# Substitutions in a nanobody directed at an HD/PDEase domain-containing protein

A helical isoleucine, offering a branched hydrocarbon surface, lay at the centre of the site on the target, an HD/PDEase domain-containing protein from a marine sediment metagenome. All structures and binding outcomes described here were predicted by computation rather than measured.

Target sequence: MIQVDRARALAQIAHAGQKYGKEDYFEAHVSEVARRVEKATKHVYGSDHVIVAYLHDIVEDTAVTLDHLVDFGFGPEIVKSVDALTRRTGEEYFDYIERVKADDRFAPFVKYCDLEANINRNTKPSLIERNKKALDILHHAMTW

Starting nanobody sequence: EVQLVESGGGLVQAGGSLRLSCVASGITISLEFTAWYRQPPGNERDWVATIVGGKIRNADSVKGRFTVSRDNAKNTLYLQMNSLEPEDTATYYCWDAFTFIWGQGTLVTVSS

Folding the sequences together gives this model.
């Protein structure tokens, strides 16, 4: 509960002023991913998936570091999953997806919801196809 | 106990400048995760600027006119406000995401 509020607050100010198309990035993307994750997990898992959802782009797209997340009080499994969700410079996309899949906690499901949200907004056929392939890879990991 | 105290507000003519301060006291890790908001009379609070991990972002309405800075030795966040317009009239608040604490606000009035 309090950790979800902390994650939301940090993500809101860290992404402030960023855009997703013409919309506010935090409201249109980060919050939407968190909503999808919360809807799917609230009766099955605790709140840690929702915490990771709020934080999933924070290291990649903002000045927030993994060390900042530790200092902010997030547990090691949350920080590990955020790290897994953070694509490295020069990392091939499907190598990144395989690294996300290998996270044994929160990252695969959060990324699945992230990709679903992105597909609903993308119009480029090559991005839609790439994202559908990534969804397939992650779906098989989550059906076990 | 952690507190945020804004100061530096006042009456200024259009085109003028003010520097607002936000001083943190008590147990605080840093002002690295803070924001400035403002509430114009009769309106909702509006985002003005953030500082997160040393990176500063400003709302479009104040870009180029307002600058955020920090003095870690004094646990103080600053908002330098230049080229003030009557539309900048508001109570200005600092807010810390780490502690969830708002300051009490400092009033800025910009006259024609």
């Amino acid at each position: 509960m309090i950790q979800v509020d902390r994650a939301r607050a940090l993500a809101q100010i860290a992404h402030a002023g960023q855009k997703y198309g013409k919309e506010d990035y935090f409201e249109a993307h980060v919050s939407e991913v968190a909503r999808r994750v919360e809807k799917a997990t609230k009766h099955v898992y605790g709140s840690d998936h929702v915490i990771v959802a709020y934080l999933h782009d924070i290291v990649e797209d903002t000045a927030v570091t993994l060390d900042h997340l530790v200092d902010f009080g997030f547990g090691p499994e949350i920080v590990k999953s955020v790290d897994a969700l953070t694509r490295r410079t020069g990392e091939e996309y499907f190598d990144y997806i395989e690294r996300v899949k290998a996270d044994d906690r929160f990252a695969p499901f959060v990324k699945y919801c992230d990709l679903e949200a992105n597909i609903n907004r993308n119009t480029k056929p090559s991005l839609i196809e790439r994202n559908k392939k990534a969804l397939d890879i992650l779906h098989h990991a989550m059906t076990w | 106990e952690v507190q945020l105290v804004e100061s530096g507000g006042g009456l200024v003519q259009a085109g003028g400048s003010l520097r607002l301060s936000c001083v943190a006291s008590g147990i605080t890790i840093s002002l690295e995760f803070t924001a400035w908001y403002r509430q114009p009379p009769g309106n909702e609070r509006d985002w003005v600027a953030t500082i997160v991990g040393g990176k500063i972002r400003n709302a479009d309405s104040v870009k180029g006119r307002f600058t955020v800075s920090r003095d870690n030795a004094k646990n103080t966040l600053y908002l330098q406000m230049n080229s003030l317009e009557p539309e900048d009239t508001a109570t200005y608040y600092c807010w810390d995401a780490f502690t969830f604490i708002w300051g009490q606000g400092t009033l800025v009035t910009v006259s024609s």

Numbering ran sequentially along each chain, without an antibody scheme. In the starting model, that isoleucine, I13, was surrounded by binder T50, V52, W95 and A97. Binder F33 rested against target L10, H68 and F72, while binder F100 covered target D5, R6 and A9. The binder's W47, K55 and R57 reached nearby target loops. This design served as the initial lead.

## T to Y at position 50

Changing T to Y at position 50, in CDR2, was expected to reduce affinity sharply. The threonine had rested against target I13, whereas the candidate could not be placed reliably on the target. The much larger ring may have had too little room, and the starting design was kept.

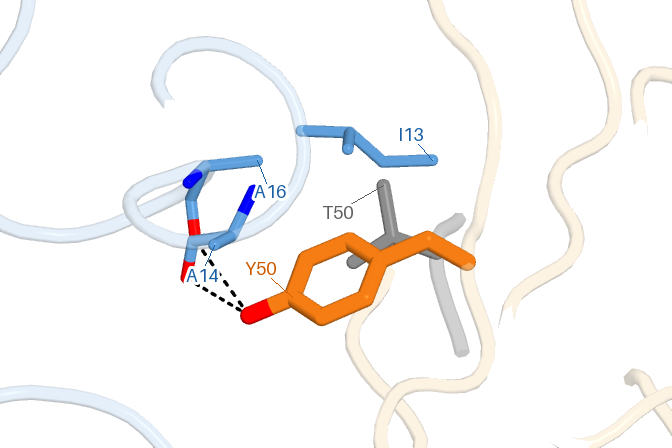
T to Y at position 50, with the old side chain in gray, the new one in orange and target I13, A14 and A16 in blue. In every panel, a dashed line is a polar contact in that particular model; some don't hold up in repeat predictions, and the text doesn't count them.

## T to V at position 34 and R to F at position 57

A large reduction in affinity was expected from T to V at position 34 (CDR1) together with R to F at position 57 (CDR2). Binder T34 had only grazed target I13, while binder R57 lay against target Q18. No dependable complex emerged, and the effects of the two nonpolar replacements could not be separated.

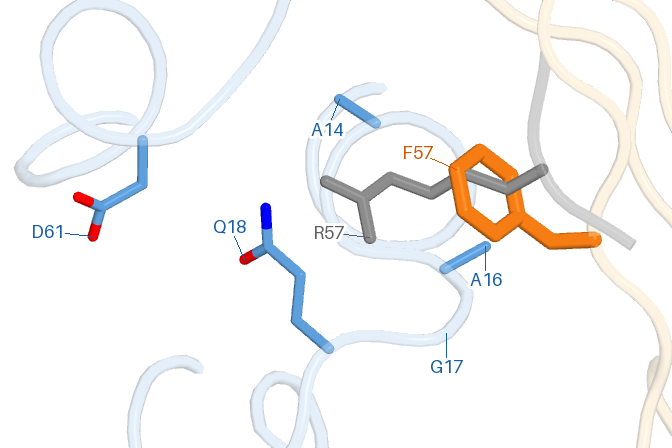
R to F at position 57, with target A16, G17, Q18 and D61.

## T to G at position 50

Substituting T to G at position 50 was expected to reduce affinity. Glycine removed the side chain that had met target I13, and the binding arrangement became uncertain. Taken with the tyrosine result, this suggested that the position needed a side chain, but a compact one. Threonine stayed.

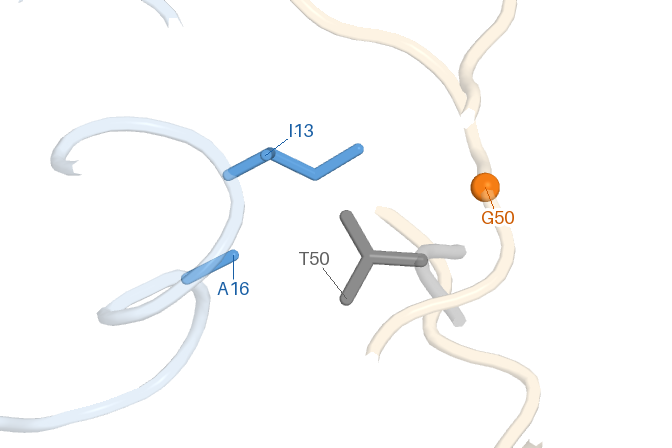
T to G at position 50, with target I13 and A16.

## E to L at position 32 and F to Y at position 98

The candidate combining E to L at position 32 (CDR1) with F to Y at position 98 (CDR3) was expected to reduce affinity greatly. In the current lead, binder E32 brushed target H68 and binder F98 leaned on target F72. The candidate had no trustworthy placement to explain the loss, and the pair was discarded.

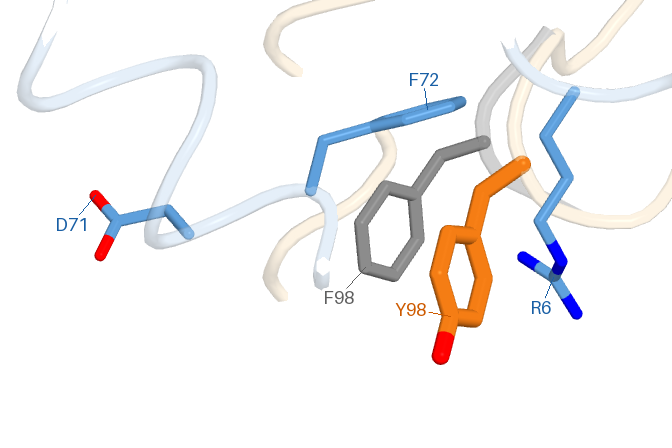
F to Y at position 98, with target R6, D71 and F72.

## G to V at position 53

In CDR2, G to V at position 53 was expected to enhance affinity, and this candidate became the current lead. Glycine had scarcely reached target A63 and H68, but valine sat against both, probably filling a small gap with nonpolar surface. The gain came although binder K55 lost contact with target A63, and binder F100 with target R6.

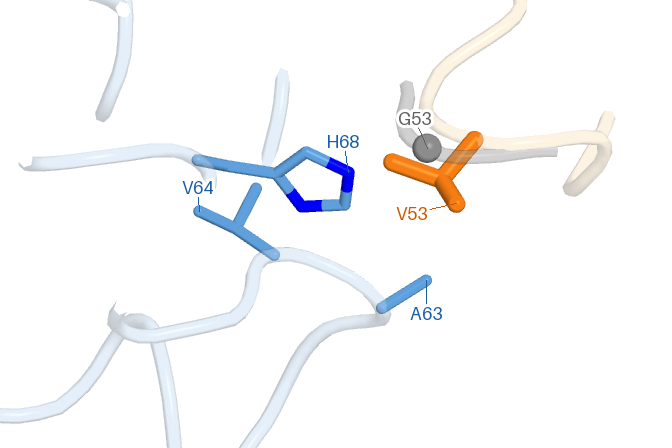
G to V at position 53, with target A63, V64 and H68.

## F to Y at positions 33 and 98

Enhanced affinity was expected when F to Y at position 33 (CDR1) accompanied F to Y at position 98, and both were carried forward. Binder Y33 still met target L10 and F72, but no longer H68. Binder Y98, like the phenylalanine it replaced, touched target F72 and hydrogen-bonded through its own backbone to target R6. Tyrosine adds a hydroxyl while preserving the ring, but no new contact explained the gain or assigned it to either substitution.

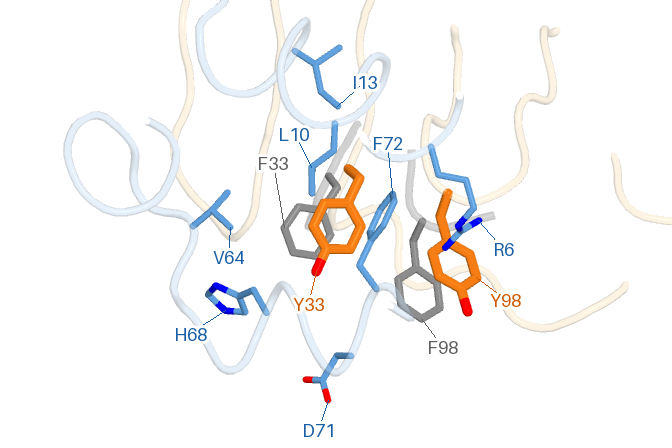
F to Y at positions 33 and 98, with target R6, L10, H68 and F72.

## Y to F at position 33 and A to L at position 35

Two CDR1 substitutions, Y to F at position 33 and A to L at position 35, were together expected to reduce affinity severely. Binder Y33 had covered target L10 and F72, and binder A35 had just reached target I13. The candidate gave no reliable complex and was dropped. Since earlier leads had accommodated F33, crowding by leucine seemed the likelier cause, though it was not tested alone.

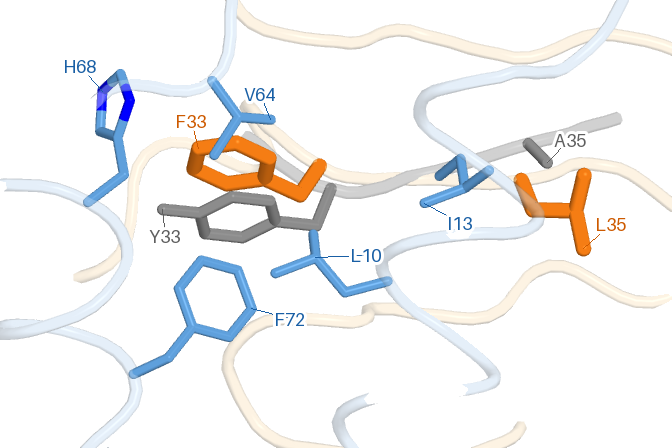
Y to F at position 33 and A to L at position 35, with target L10, I13, H68 and F72.

## A to K at position 97

With A to K at position 97, in CDR3, affinity was expected to be much reduced. Alanine had sat against target I13, and the lysine candidate could not be positioned with confidence. A long, charged side chain was presumably ill suited to this hydrophobic patch. The current lead stood.

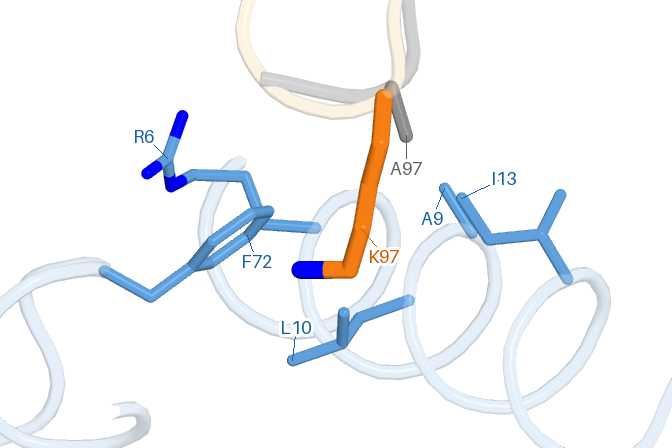
A to K at position 97, overlaid on the earlier design's pose, with target A9, L10, I13 and F72.

## Y to T at position 98

The substitution Y to T at position 98 was expected to reduce affinity and was not kept. Threonine preserved both the backbone hydrogen bond to target R6 and the contact with target F72. The unchanged partners left the loss unexplained, although a short side chain might cover F72 less fully than a ring.

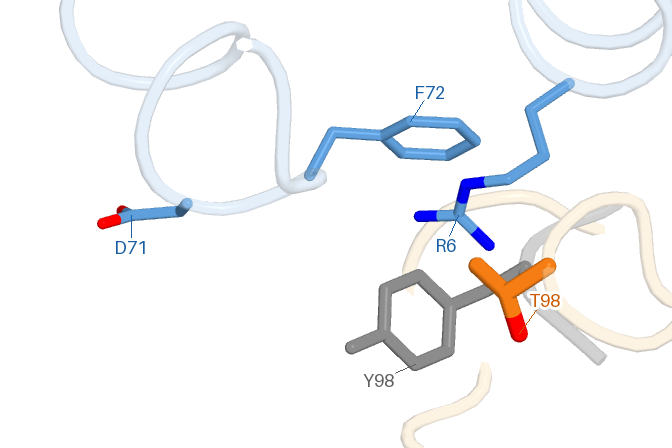
Y to T at position 98, with target R6, D71 and F72.

## Y to L at position 98

For Y to L at position 98, reduced affinity was also expected, so tyrosine remained. Leucine retained the same interactions with target R6 and F72. Hydrophobic bulk alone therefore appeared insufficient, perhaps because a flat aromatic ring better complemented the target's phenylalanine.

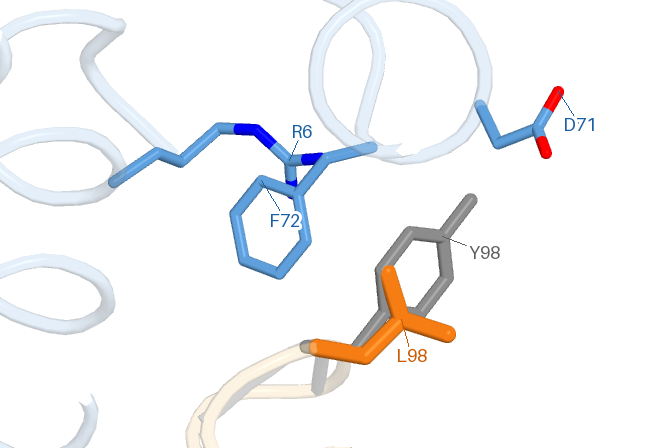
Y to L at position 98, with target R6, D71 and F72.

## A to V at position 97

Changing A to V at position 97 was expected to enhance affinity, and valine entered the current lead. Where alanine had met only target I13, valine also reached A9 and L10. Elsewhere, hydrogen bonds appeared from binder Y37 to target Q12 and from binder R57 to the backbone of target A16. Given the lysine result, this part of the helix seemed to favor a modest, nonpolar enlargement.

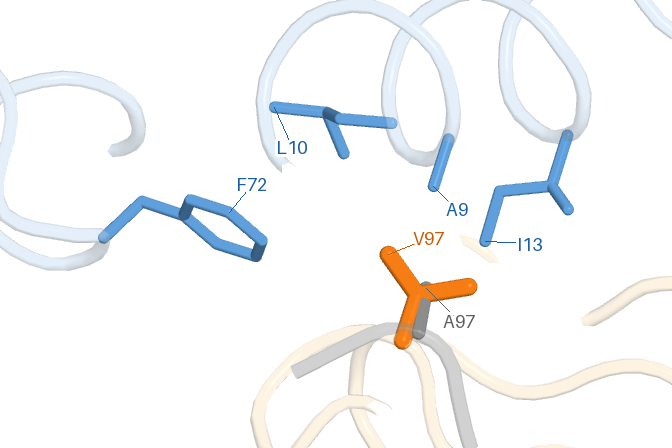
A to V at position 97, with target A9, L10, I13 and F72.

## T to F at position 34 and V to L at position 53

Pairing T to F at position 34 with V to L at position 53 was expected to reduce affinity steeply. Binder T34 had skimmed target I13, and binder V53 had fitted against target A63 and H68. No credible arrangement was found for the candidate, which was set aside. Either enlargement might have disturbed the fit.

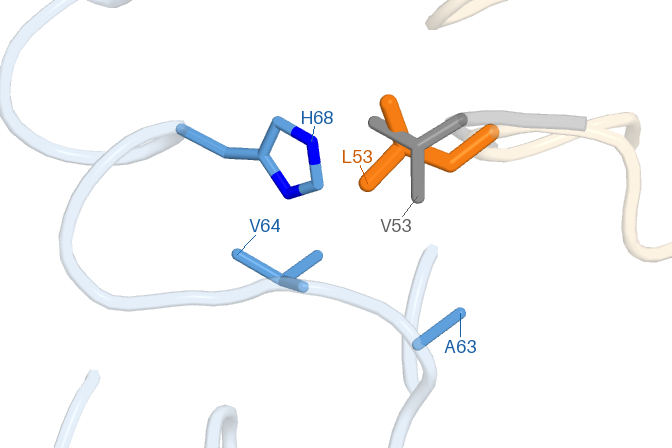
V to L at position 53, with target A63, V64 and H68.

## V to Y at position 52 and Y to F at position 98

Greatly reduced affinity was expected from V to Y at position 52 (CDR2) combined with Y to F at position 98, and neither was retained. Binder V52 had nestled against target I13 and A14, and binder Y98 had engaged target R6 and F72. The candidate's placement was unresolved. Because earlier leads had carried F98, excess bulk at position 52 was the more plausible, though unproven, explanation.

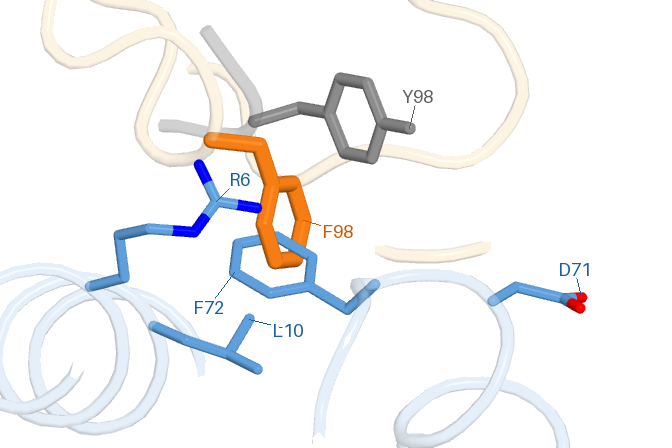
Y to F at position 98, overlaid on the earlier design's pose, with target R6, L10, D71 and F72.

## K to E at position 55 and T to L at position 99

Together, K to E at position 55 (CDR2) and T to L at position 99 (CDR3) were expected to enhance affinity, and both joined the current lead. Binder K55 had by then regained contact with target A63. Glutamate kept that contact and added a hydrogen bond to the A63 backbone, consistent with a carboxylate's ability to accept one from a loop amide. Neither residue at position 99 touched the target consistently.

Elsewhere, binder A35 settled against target I13 and binder F100 returned to target R6, while binder R57 lost its bond to target A16. The new bond from E55 was a plausible contributor, but neither substitution was tested separately.

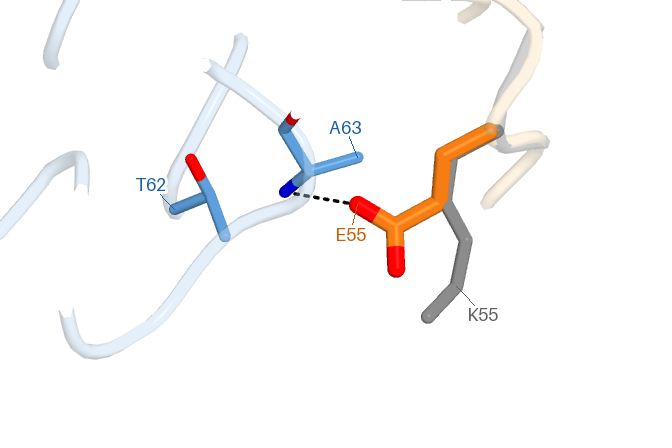
K to E at position 55, with target T62 and A63.

## Y to N at position 98

Introducing Y to N at position 98 was expected to reduce affinity, leaving the current lead unchanged. Asparagine maintained the interactions with target R6 and F72, but binder A35, Y37 and W95 lost theirs with target I13, Q12 and A9, respectively. The smaller, polar residue may have let the wider interface shift.

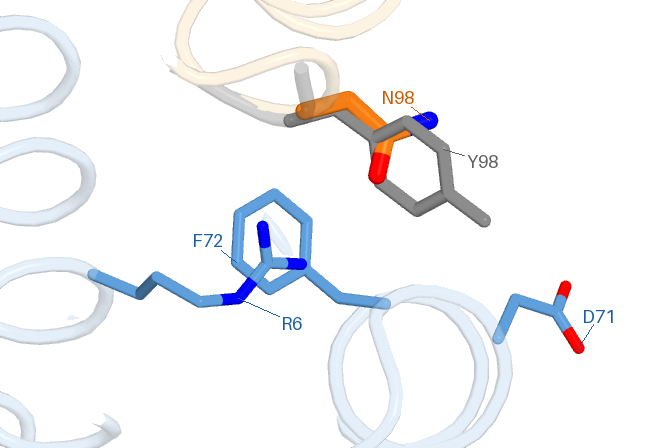
Y to N at position 98, with target R6, D71 and F72.

## The resulting design and the preferences of the site

The best design overall carried Y33, V53, E55, V97, Y98 and L99, which together were expected to enhance affinity greatly over the start. Its interface was predicted with confidence.

Final nanobody sequence: EVQLVESGGGLVQAGGSLRLSCVASGITISLEYTAWYRQPPGNERDWVATIVVGEIRNADSVKGRFTVSRDNAKNTLYLQMNSLEPEDTATYYCWDVYLFIWGQGTLVTVSS

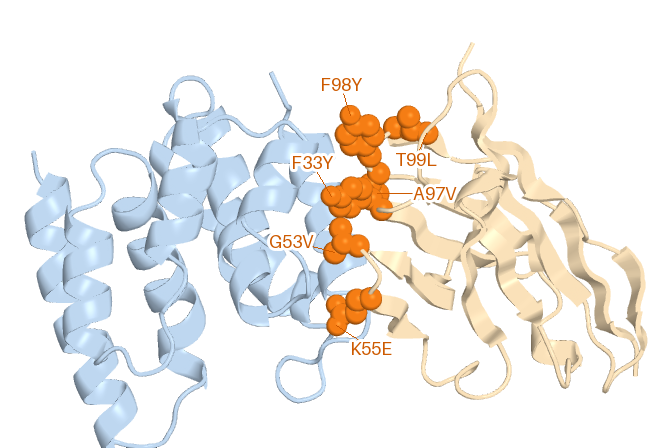
The whole final complex, with the target in pale blue, the binder in pale orange and side chains differing from the start as orange spheres.

The predictions favored compact binder side chains around target I13, namely A35, T50, V52 and V97, alongside the larger W95. Valine was individually supported at position 97, where it ultimately met target A9, L10, I13 and F72, and at position 53, against target A63, V64 and H68. Target F72 was best served by aromatic binder residues at positions 33 and 98, with tyrosines preferred as a pair.

Around this core, binder W47, R57 and F100 extended the contact surface, while binder Y37 and E55 supplied hydrogen bonds to target Q12 and the A63 backbone. The support for E55 was shared with L99.

The predictions disfavored glycine or tyrosine at binder position 50, lysine at 97, and every nonaromatic residue tried at 98. Larger side chains at 34, 35 and 52, or one beyond valine at 53, also appeared risky, although that evidence came only from paired substitutions.